# Side-chain swaps in a minibinder against a Gleimia YlxR domain protein

The target is a YlxR domain-containing protein from Gleimia, and the sequence used may be one domain of it.

Target sequence: MANPVMRQCVGCHKVTDRTELVRCAYNAETDAIEVGLSHQLPGRGVWVHADPKCLQKGIRSRGFTRTLKLMDLSKTSACTVEAMQKLAADVLQYARCVLQQS

Starting 82-residue minibinder: GEKLMSYAELANLIEEEKAKVIKKYELSEDQIEKLKHEAFEISSEATELDEDRDEIPEEKARAFLRRAKRRIRRIGRKIKNQ

Computed backbone of the complex, before any changes:
């Protein structure tokens, strides 16, 4: 068995096999936090369980925006309530499409 | 030598430092939660050392860990003094 690559969930803070998590990263071209692998969205990532509780904790703690260093960007729309709600929906949709196939 | 450290190993060492700070300052449950949230980005920054292979040169990981410990201790002192 190959050794798992571990990451920490921004919601529950558990160190977990990254295959159980969804990666999010900032896309400067769209000014949004998006779901994406490192080769598709290079740079700093944040990982989260595709679970409403973990998403809510990560959003309420400002874990996504703090981890991605977006709190100092006064003009970004990526940190609004609406943007975070869309990100949560995207994470859950990604998991339905990708994690079910494994 | 050319020893390697995984992210999981580095992350666990970071969690150990958080535990030491919790014990040292006798942080309350609310203060522990605040420490975890304020220090979370430290673990995420560690993934930049080797995001795809989960193998980090030990010297690089130890240097990162020393800086991470200082940041965690600083956060703990701030929380205790508030």
């Amino acid at each position: 068995m190959a050794n798992p690559v571990m990451r920490q969930c921004v919601g529950c803070h558990k160190v977990t096999d990254r295959t159980e998590l969804v990666r999010c990263a900032y896309n400067a071209e769209t000014d949004a936090i998006e779901v994406g692998l490192s080769h598709q969205l290079p740079g700093r990532g944040v990982w989260v369980h595709a679970d409403p509780k973990c998403l809510q904790k990560g959003i309420r703690s400002r874990g996504f925006t703090r981890t991605l260093k977006l709190m100092d960007l006064s003009k970004t729309s990526a940190c609004t309530v609406e943007a975070m709600q869309k990100l949560a929906a995207d994470v859950l949709q990604y998991a339905r499409c990708v994690l079910q196939q494994s | 030598g050319e020893k390697l450290m995984s992210y999981a190993e580095l992350a666990n060492l970071i969690e150990e430092e958080k535990a030491k700070v919790i014990k040292k300052y006798e942080l309350s449950e609310d203060q522990i939660e605040k420490l975890k949230h304020e220090a979370f980005e430290i673990s995420s920054e560690a993934t930049e050392l080797d995001e795809d292979r989960d193998e980090i040169p030990e010297e690089k990981a130890r240097a990162f860990l020393r800086r991470a410990k200082r940041r965690i201790r600083r956060i703990g002192r701030k929380i205790k003094n508030q």

The target site includes a strand and its flanking residues from Val5 to His13, together with Ser38, Arg44, Gly45 and the region from Ser61 to Lys69. The starting binder meets it with helix 1, helix 2 and the following loop.

All structures and outcomes are computed, not measured, with each effect resting on an assessment of a predicted interface. Each step is made on and compared with the current lead, the best design so far.

## Tyr7His/Lys36Leu

Following Tyr7His/Lys36Leu, predicted binding is sharply reduced. In the starting binder, Tyr7 on helix 1 rests against target Met6 and Arg7, and Lys36 on helix 2 lies against target His13. Histidine offers a smaller ring and leucine removes a charge, but the variant cannot be placed reliably, and their effects cannot be separated. The starting design remains the current lead.

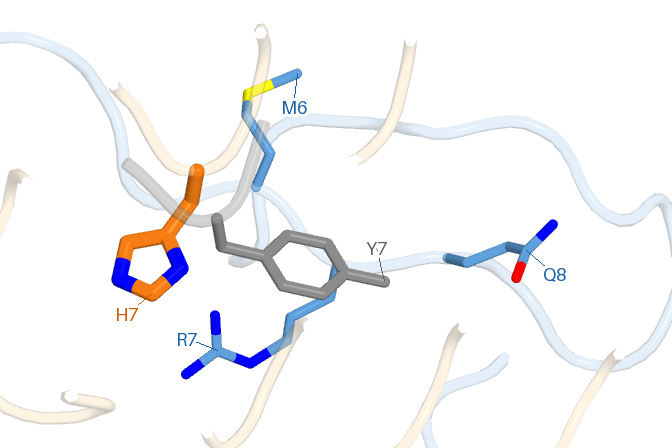
Tyr7His beside target Met6, Arg7 and Gln8, with the old side chain gray, the new one orange and target residues blue. In every panel, a dashed line is a polar contact in that particular model; the text follows the consensus of the predictions, so the two can differ.

## Asp50Asn

The Asp50Asn variant is predicted to bind about as well as the current lead. Asp50, on helix 2, only grazes target Arg7, whereas asparagine hydrogen-bonds to it. The new bond may simply offset the loss of a negative charge near arginine. The swap is not kept.

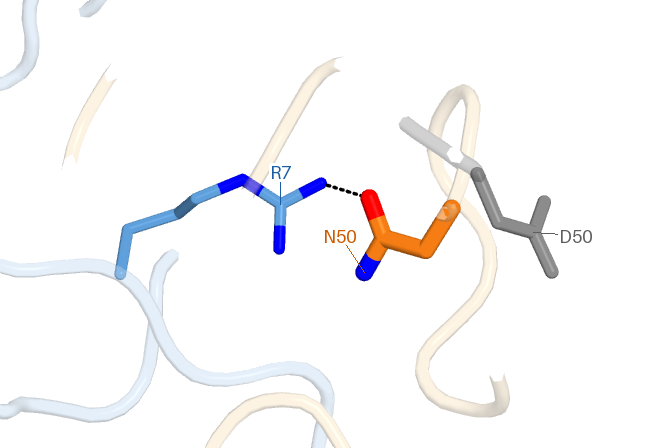
Asp50Asn beside target Arg7.

## Glu41Asp/Asp54Lys

With Glu41Asp/Asp54Lys, the design ranks below the current lead in predicted binding and is set aside. Beforehand, Glu41 on helix 2 forms a salt bridge with target Lys69, while loop residue Asp54 touches target Val5 and pairs with target Arg7. The variant has no dependable pose. A shortened acid and a positive charge beside arginine are both plausible causes.

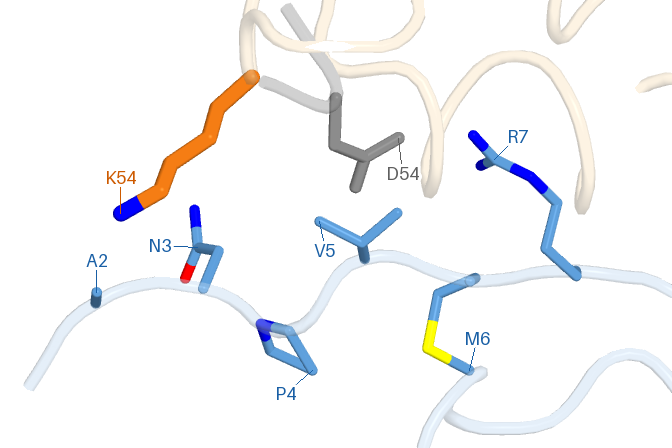
Asp54Lys with the target segment from Ala2 to Arg7.

## Tyr7Ser/Phe40Thr

Variant Tyr7Ser/Phe40Thr is predicted to be strongly affinity-lowering and is dropped. Phe40, on helix 2, sits against target Gln8, Cys9, Val10 and His13, adjoining the stretch covered by binder Tyr7. Replacing both rings with small hydroxyl-bearing side chains probably removes much of the packing surface, although no reliable complex emerges to confirm this.

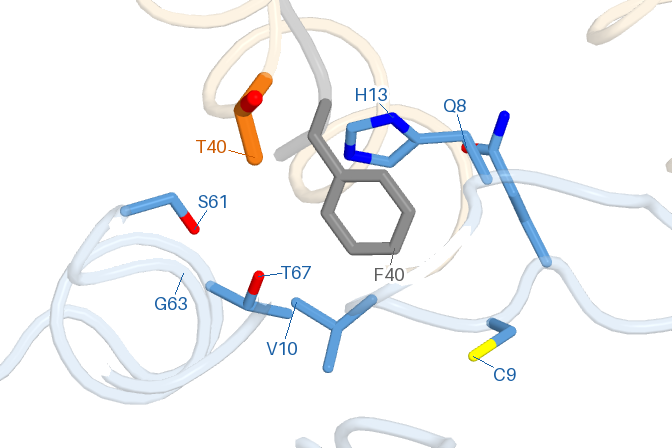
Phe40Thr among target residues including Gln8, Cys9, Val10 and His13.

## Tyr7Val

Tyr7Val pushes predicted binding steeply downward. The binder's placement becomes uncertain, and here a single swap is responsible. Valine is hydrophobic but short and branched, so the fit against target Met6 and Arg7 appears to need the reach or flat face of tyrosine. The binder keeps Tyr7.

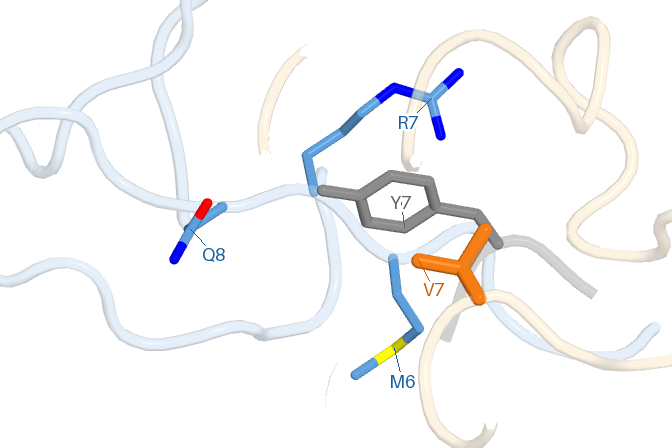
Tyr7Val beside target Met6, Arg7 and Gln8.

## Glu45Trp/Asp52Asn

With Glu45Trp/Asp52Asn, the modelled complex seems far more loosely bound. In the current lead, Glu45 on helix 2 forms salt bridges with target Arg44 and Lys69, and loop residue Asp52 hydrogen-bonds to target Ser38. The new contacts are unresolved, but removing acids and adding bulk may suit this basic surface poorly. Neither swap is retained.

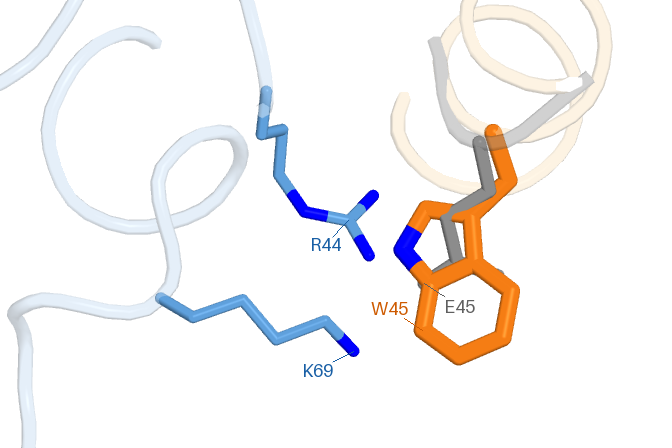
Glu45Trp with target Arg44 and Lys69.

## Phe40Ile/Ser43Thr

Following Phe40Ile/Ser43Thr, computed binding is reduced, and the pair is discarded. Ser43 lies a helical turn from binder Phe40 and hydrogen-bonds to target Gln8, which the ring also touches. Both replacements branch close to the backbone, which could disturb the helix or its fit against the target strand. The pose is too uncertain to tell.

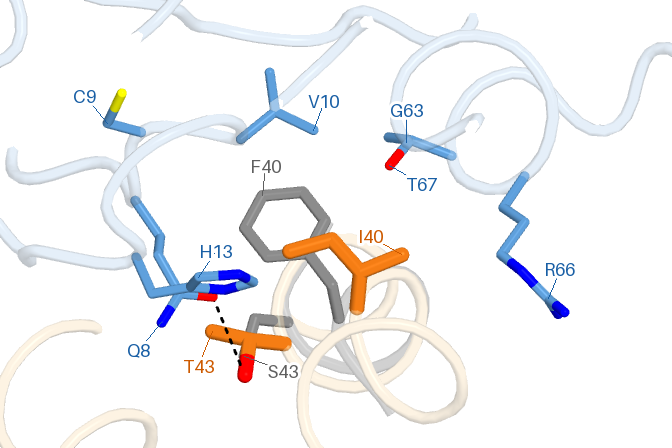
Phe40Ile/Ser43Thr near target Gln8, Cys9, Val10 and His13.

## Glu51Lys

The Glu51Lys variant is expected to bind about as well as the current lead and is not adopted. Loop residue Glu51 has a backbone hydrogen bond with target Arg7, while lysine makes no lasting target contact. Binder Asp52 gains a salt bridge to that same arginine, which may compensate.

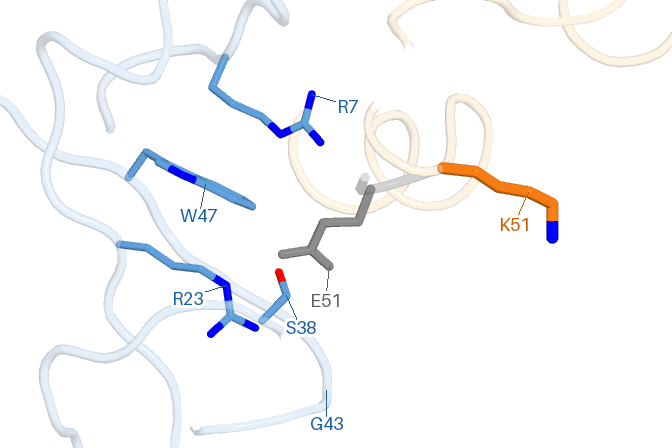
Glu51Lys with target Arg7, Arg23, Ser38, Gly43 and Trp47.

## Glu15Arg/Glu48Leu

With Glu15Arg/Glu48Leu, the design falls far below the current lead in predicted binding. Glu15 on helix 1 originally hydrogen-bonds to target Gln8, and Glu48 on helix 2 lies along target Arg44 in a salt bridge. Leucine cannot keep that charge pairing, and arginine adds positive charge facing a basic site. Either could explain the lack of a well-defined complex, and both acids stay.

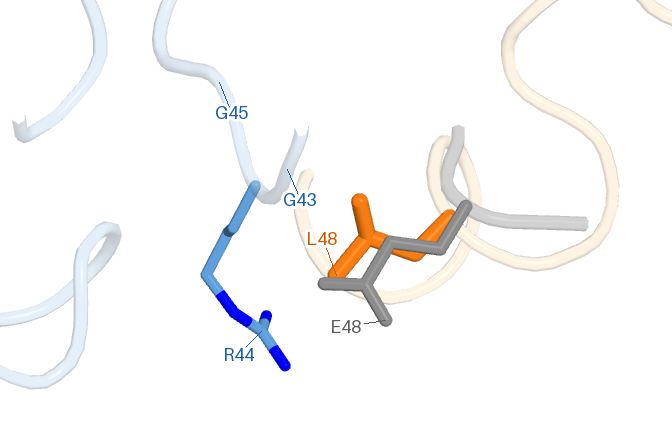
Glu48Leu beside target Gly43, Arg44 and Gly45.

## Glu41Gln

Variant Glu41Gln is predicted to be affinity-enhancing. This helix 2 position trades its salt bridge with target Lys69 for packing against target Thr67, and binder Glu45 also loses its bridge to that lysine. A neutral amide of similar length may sit more comfortably here, and the lost bridges appear dispensable. The variant becomes the current lead.

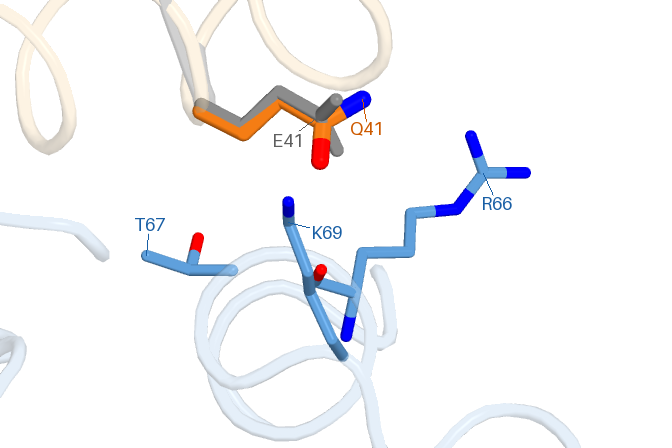
Glu41Gln with target Arg66, Thr67 and Lys69.

## His37Val/Thr47Gly

His37Val/Thr47Gly moves predicted binding strongly upward. On helix 2, His37 touches target His13 and Ser61, whereas valine keeps only the serine contact. Thr47 rests against target Arg7, whereas glycine forms a backbone hydrogen bond with it. Binder Phe40 also loses contact with target His13.

Removing the threonine side chain may let the helix approach the target strand more closely, though neither swap is tested alone. Both join the current lead.

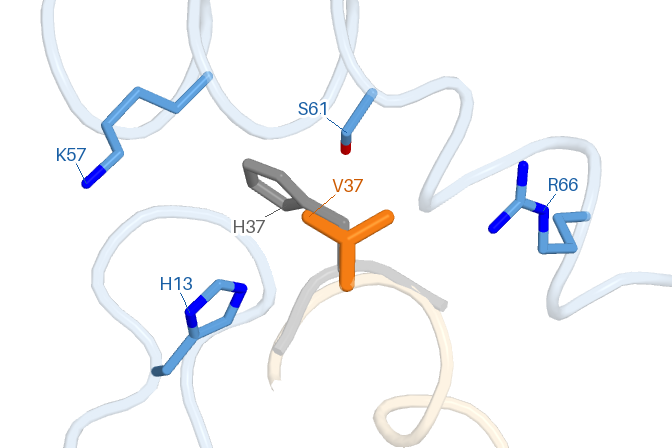
His37Val with target His13, Lys57, Ser61 and Arg66.

## Glu33Asp/Phe40Lys

With Glu33Asp/Phe40Lys, the predicted complex seems much more loosely bound, and the pair is rejected. In the current lead, Glu33 on helix 2 forms a salt bridge with target Lys57, and Phe40 covers target Gln8, Cys9 and Val10. No trustworthy pose results. Burying a charge in place of the ring is probably costly, and the shorter acid may contribute.

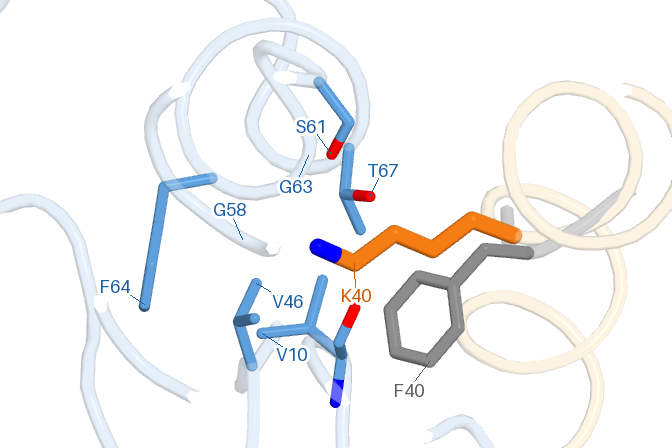
Phe40Lys, overlaid on the earlier design's pose, near target Val10, Val46, Phe64 and Thr67.

## Val37Asn/Asp52Glu

Following Val37Asn/Asp52Glu, predicted binding is enhanced. Asn37 keeps valine's contact with target Ser61 and adds a hydrogen bond to target His13. In the loop, Glu52 preserves the hydrogen bond to target Ser38 and gains a salt bridge with target Arg18, presumably through its extra length.

Binder Phe40 now also touches target Val46, while binder Gln41 gives up a contact with target Arg66. Either new polar contact could underlie the gain, and both swaps are carried forward.

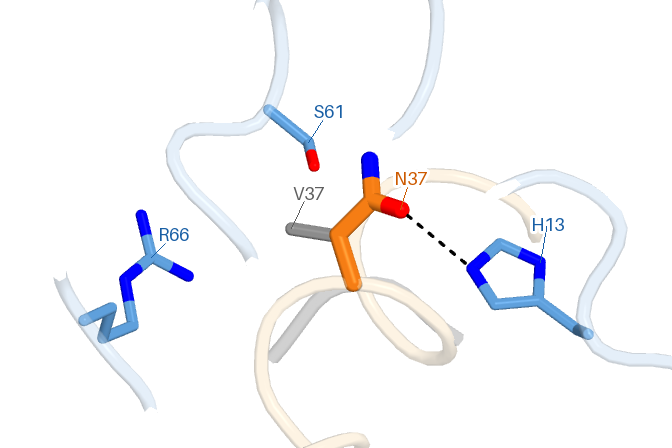
Val37Asn with target His13, Ser61 and Arg66.

## Glu33Ser/Phe40Trp

The Glu33Ser/Phe40Trp variant is predicted to bind far worse and is not kept. In the current lead, Glu33 only brushes target Gly11 and His13, while Phe40 nestles among target Gln8, Cys9, Val10, Val46 and Thr67. Tryptophan may be too large for this space, but the variant's placement is uncertain and the serine's effect is not isolated.

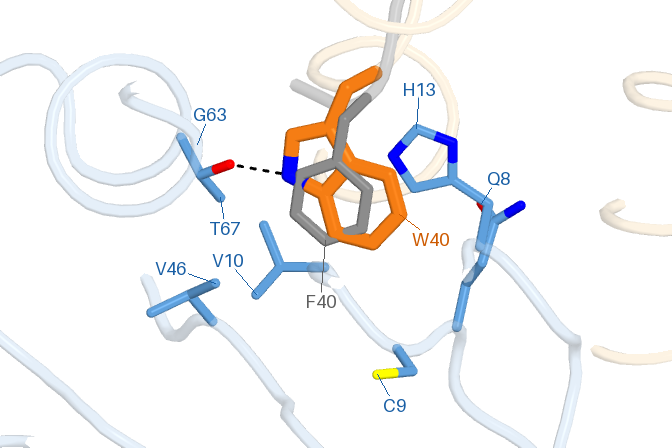
Phe40Trp among target residues including Gln8, Cys9, Val10, Val46 and Thr67.

## Glu33His/Lys36Gln

With Glu33His/Lys36Gln, the design ranks below the current lead in expected binding. Position 33 goes from marginal contact to no stable contact, Gln36 lies against target His13 as lysine does, and binder Gln41 regains target Arg66. These small shifts do not explain the decline. The current lead stands.

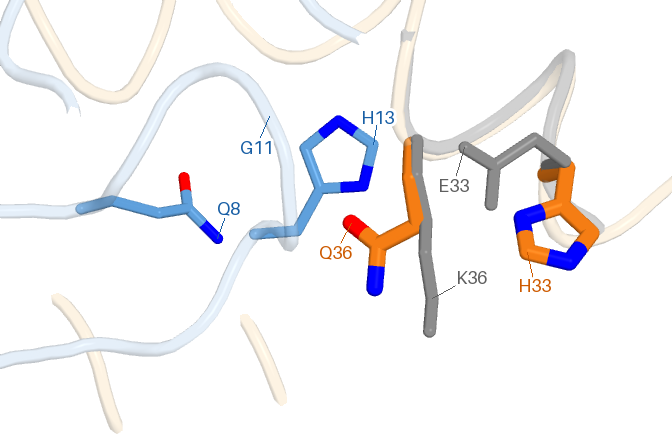
Glu33His/Lys36Gln near target Gln8, Gly11 and His13.

## Glu33Gln/Ser43Lys

Variant Glu33Gln/Ser43Lys is computed to lower affinity greatly and is discarded. Binder Glu33 is peripheral, but Ser43 both presses against target Gln8 and hydrogen-bonds to it. A long, charged lysine may not fit where serine sits so closely, although the variant gives no reliable contacts to check.

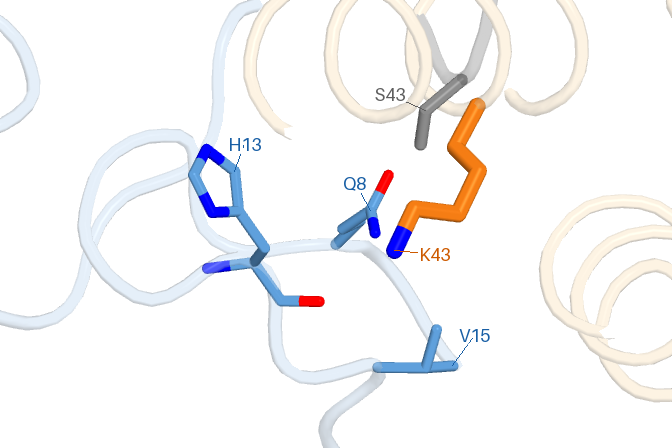
Ser43Lys, overlaid on the earlier design's pose, with target Gln8, His13 and Val15.

## Phe40Leu

Phe40Leu drives predicted binding sharply downward. Leucine keeps target Val10 and picks up target His13, but loses the ring's contacts with target Gln8, Cys9, Val46 and Thr67. Binder Glu33 gains a hydrogen bond to target His13 and Gln41 meets target Lys69, without making up the loss. Hydrophobicity alone therefore seems insufficient at this position, and phenylalanine stays.

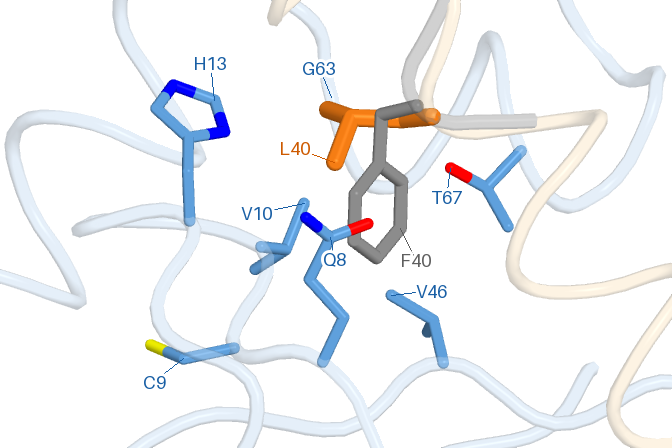
Phe40Leu among target residues including Gln8, Val10, His13, Val46 and Thr67.

## Lys18Trp

With Lys18Trp, the modelled complex seems far less tightly bound, and the swap is dropped. Lys18, on helix 1, makes only glancing contact with target Gln8, and the variant cannot be positioned with confidence. So slight a contact does not explain the loss, though added bulk or lost charge may matter.

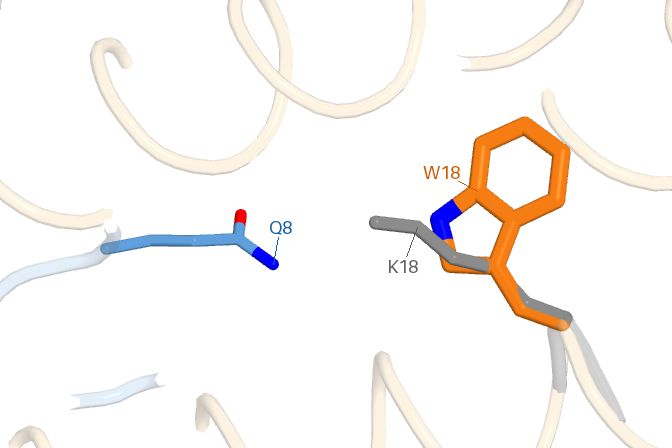
Lys18Trp, overlaid on the earlier design's pose, beside target Gln8.

## The final design and what the target favors

The best design carries His37Asn/Glu41Gln/Thr47Gly/Asp52Glu relative to the start. It is predicted to bind far better than the starting binder, with a confidently modelled interface.

Final sequence: GEKLMSYAELANLIEEEKAKVIKKYELSEDQIEKLKNEAFQISSEAGELDEERDEIPEEKARAFLRRAKRRIRRIGRKIKNQ

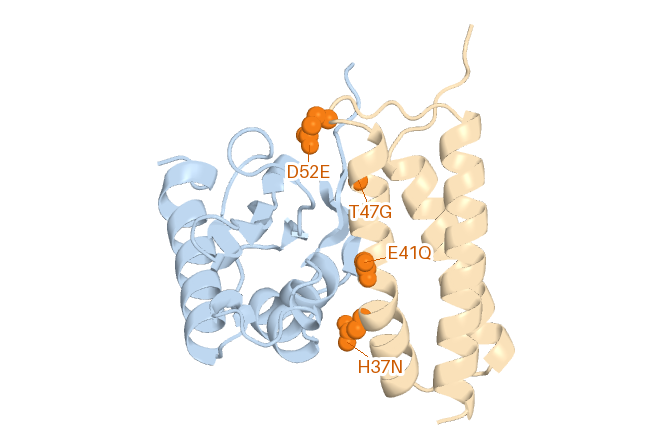
The final complex, with the target pale blue, the binder pale orange and side chains that differ from the start as orange spheres.

The predictions favor aromatic anchors along the target strand: binder Tyr7 against target Met6 and Arg7, and binder Phe40 among target Gln8, Cys9, Val10, Val46 and Thr67. A lone aliphatic replacement at either position is very costly. They also favor designs with small residues where helix 2 meets that strand, with Ser43 bonding to target Gln8 and Gly47 to target Arg7.

Around this core, the favored design places neutral amides at binder positions 37, facing target His13 and Ser61, and 41, facing target Thr67. Binder Glu15 bonds to target Gln8, and Lys36 lies against target His13. Acids meet the arginines: binder Glu45 and Glu48 pair with target Arg44, Asp50 with target Arg7, and Glu52 with target Arg18. Much of this evidence comes from paired swaps, so individual contributions remain uncertain. Binder positions 50 and 51 tolerate the swaps tried, and a salt bridge to target Lys69 appears unnecessary.

The predictions argue against resizing or charging the aromatic anchors, introducing bulk at binder positions 18 or 43, replacing the acids facing target Arg44 with hydrophobic residues, and making binder positions 15 or 54 positive.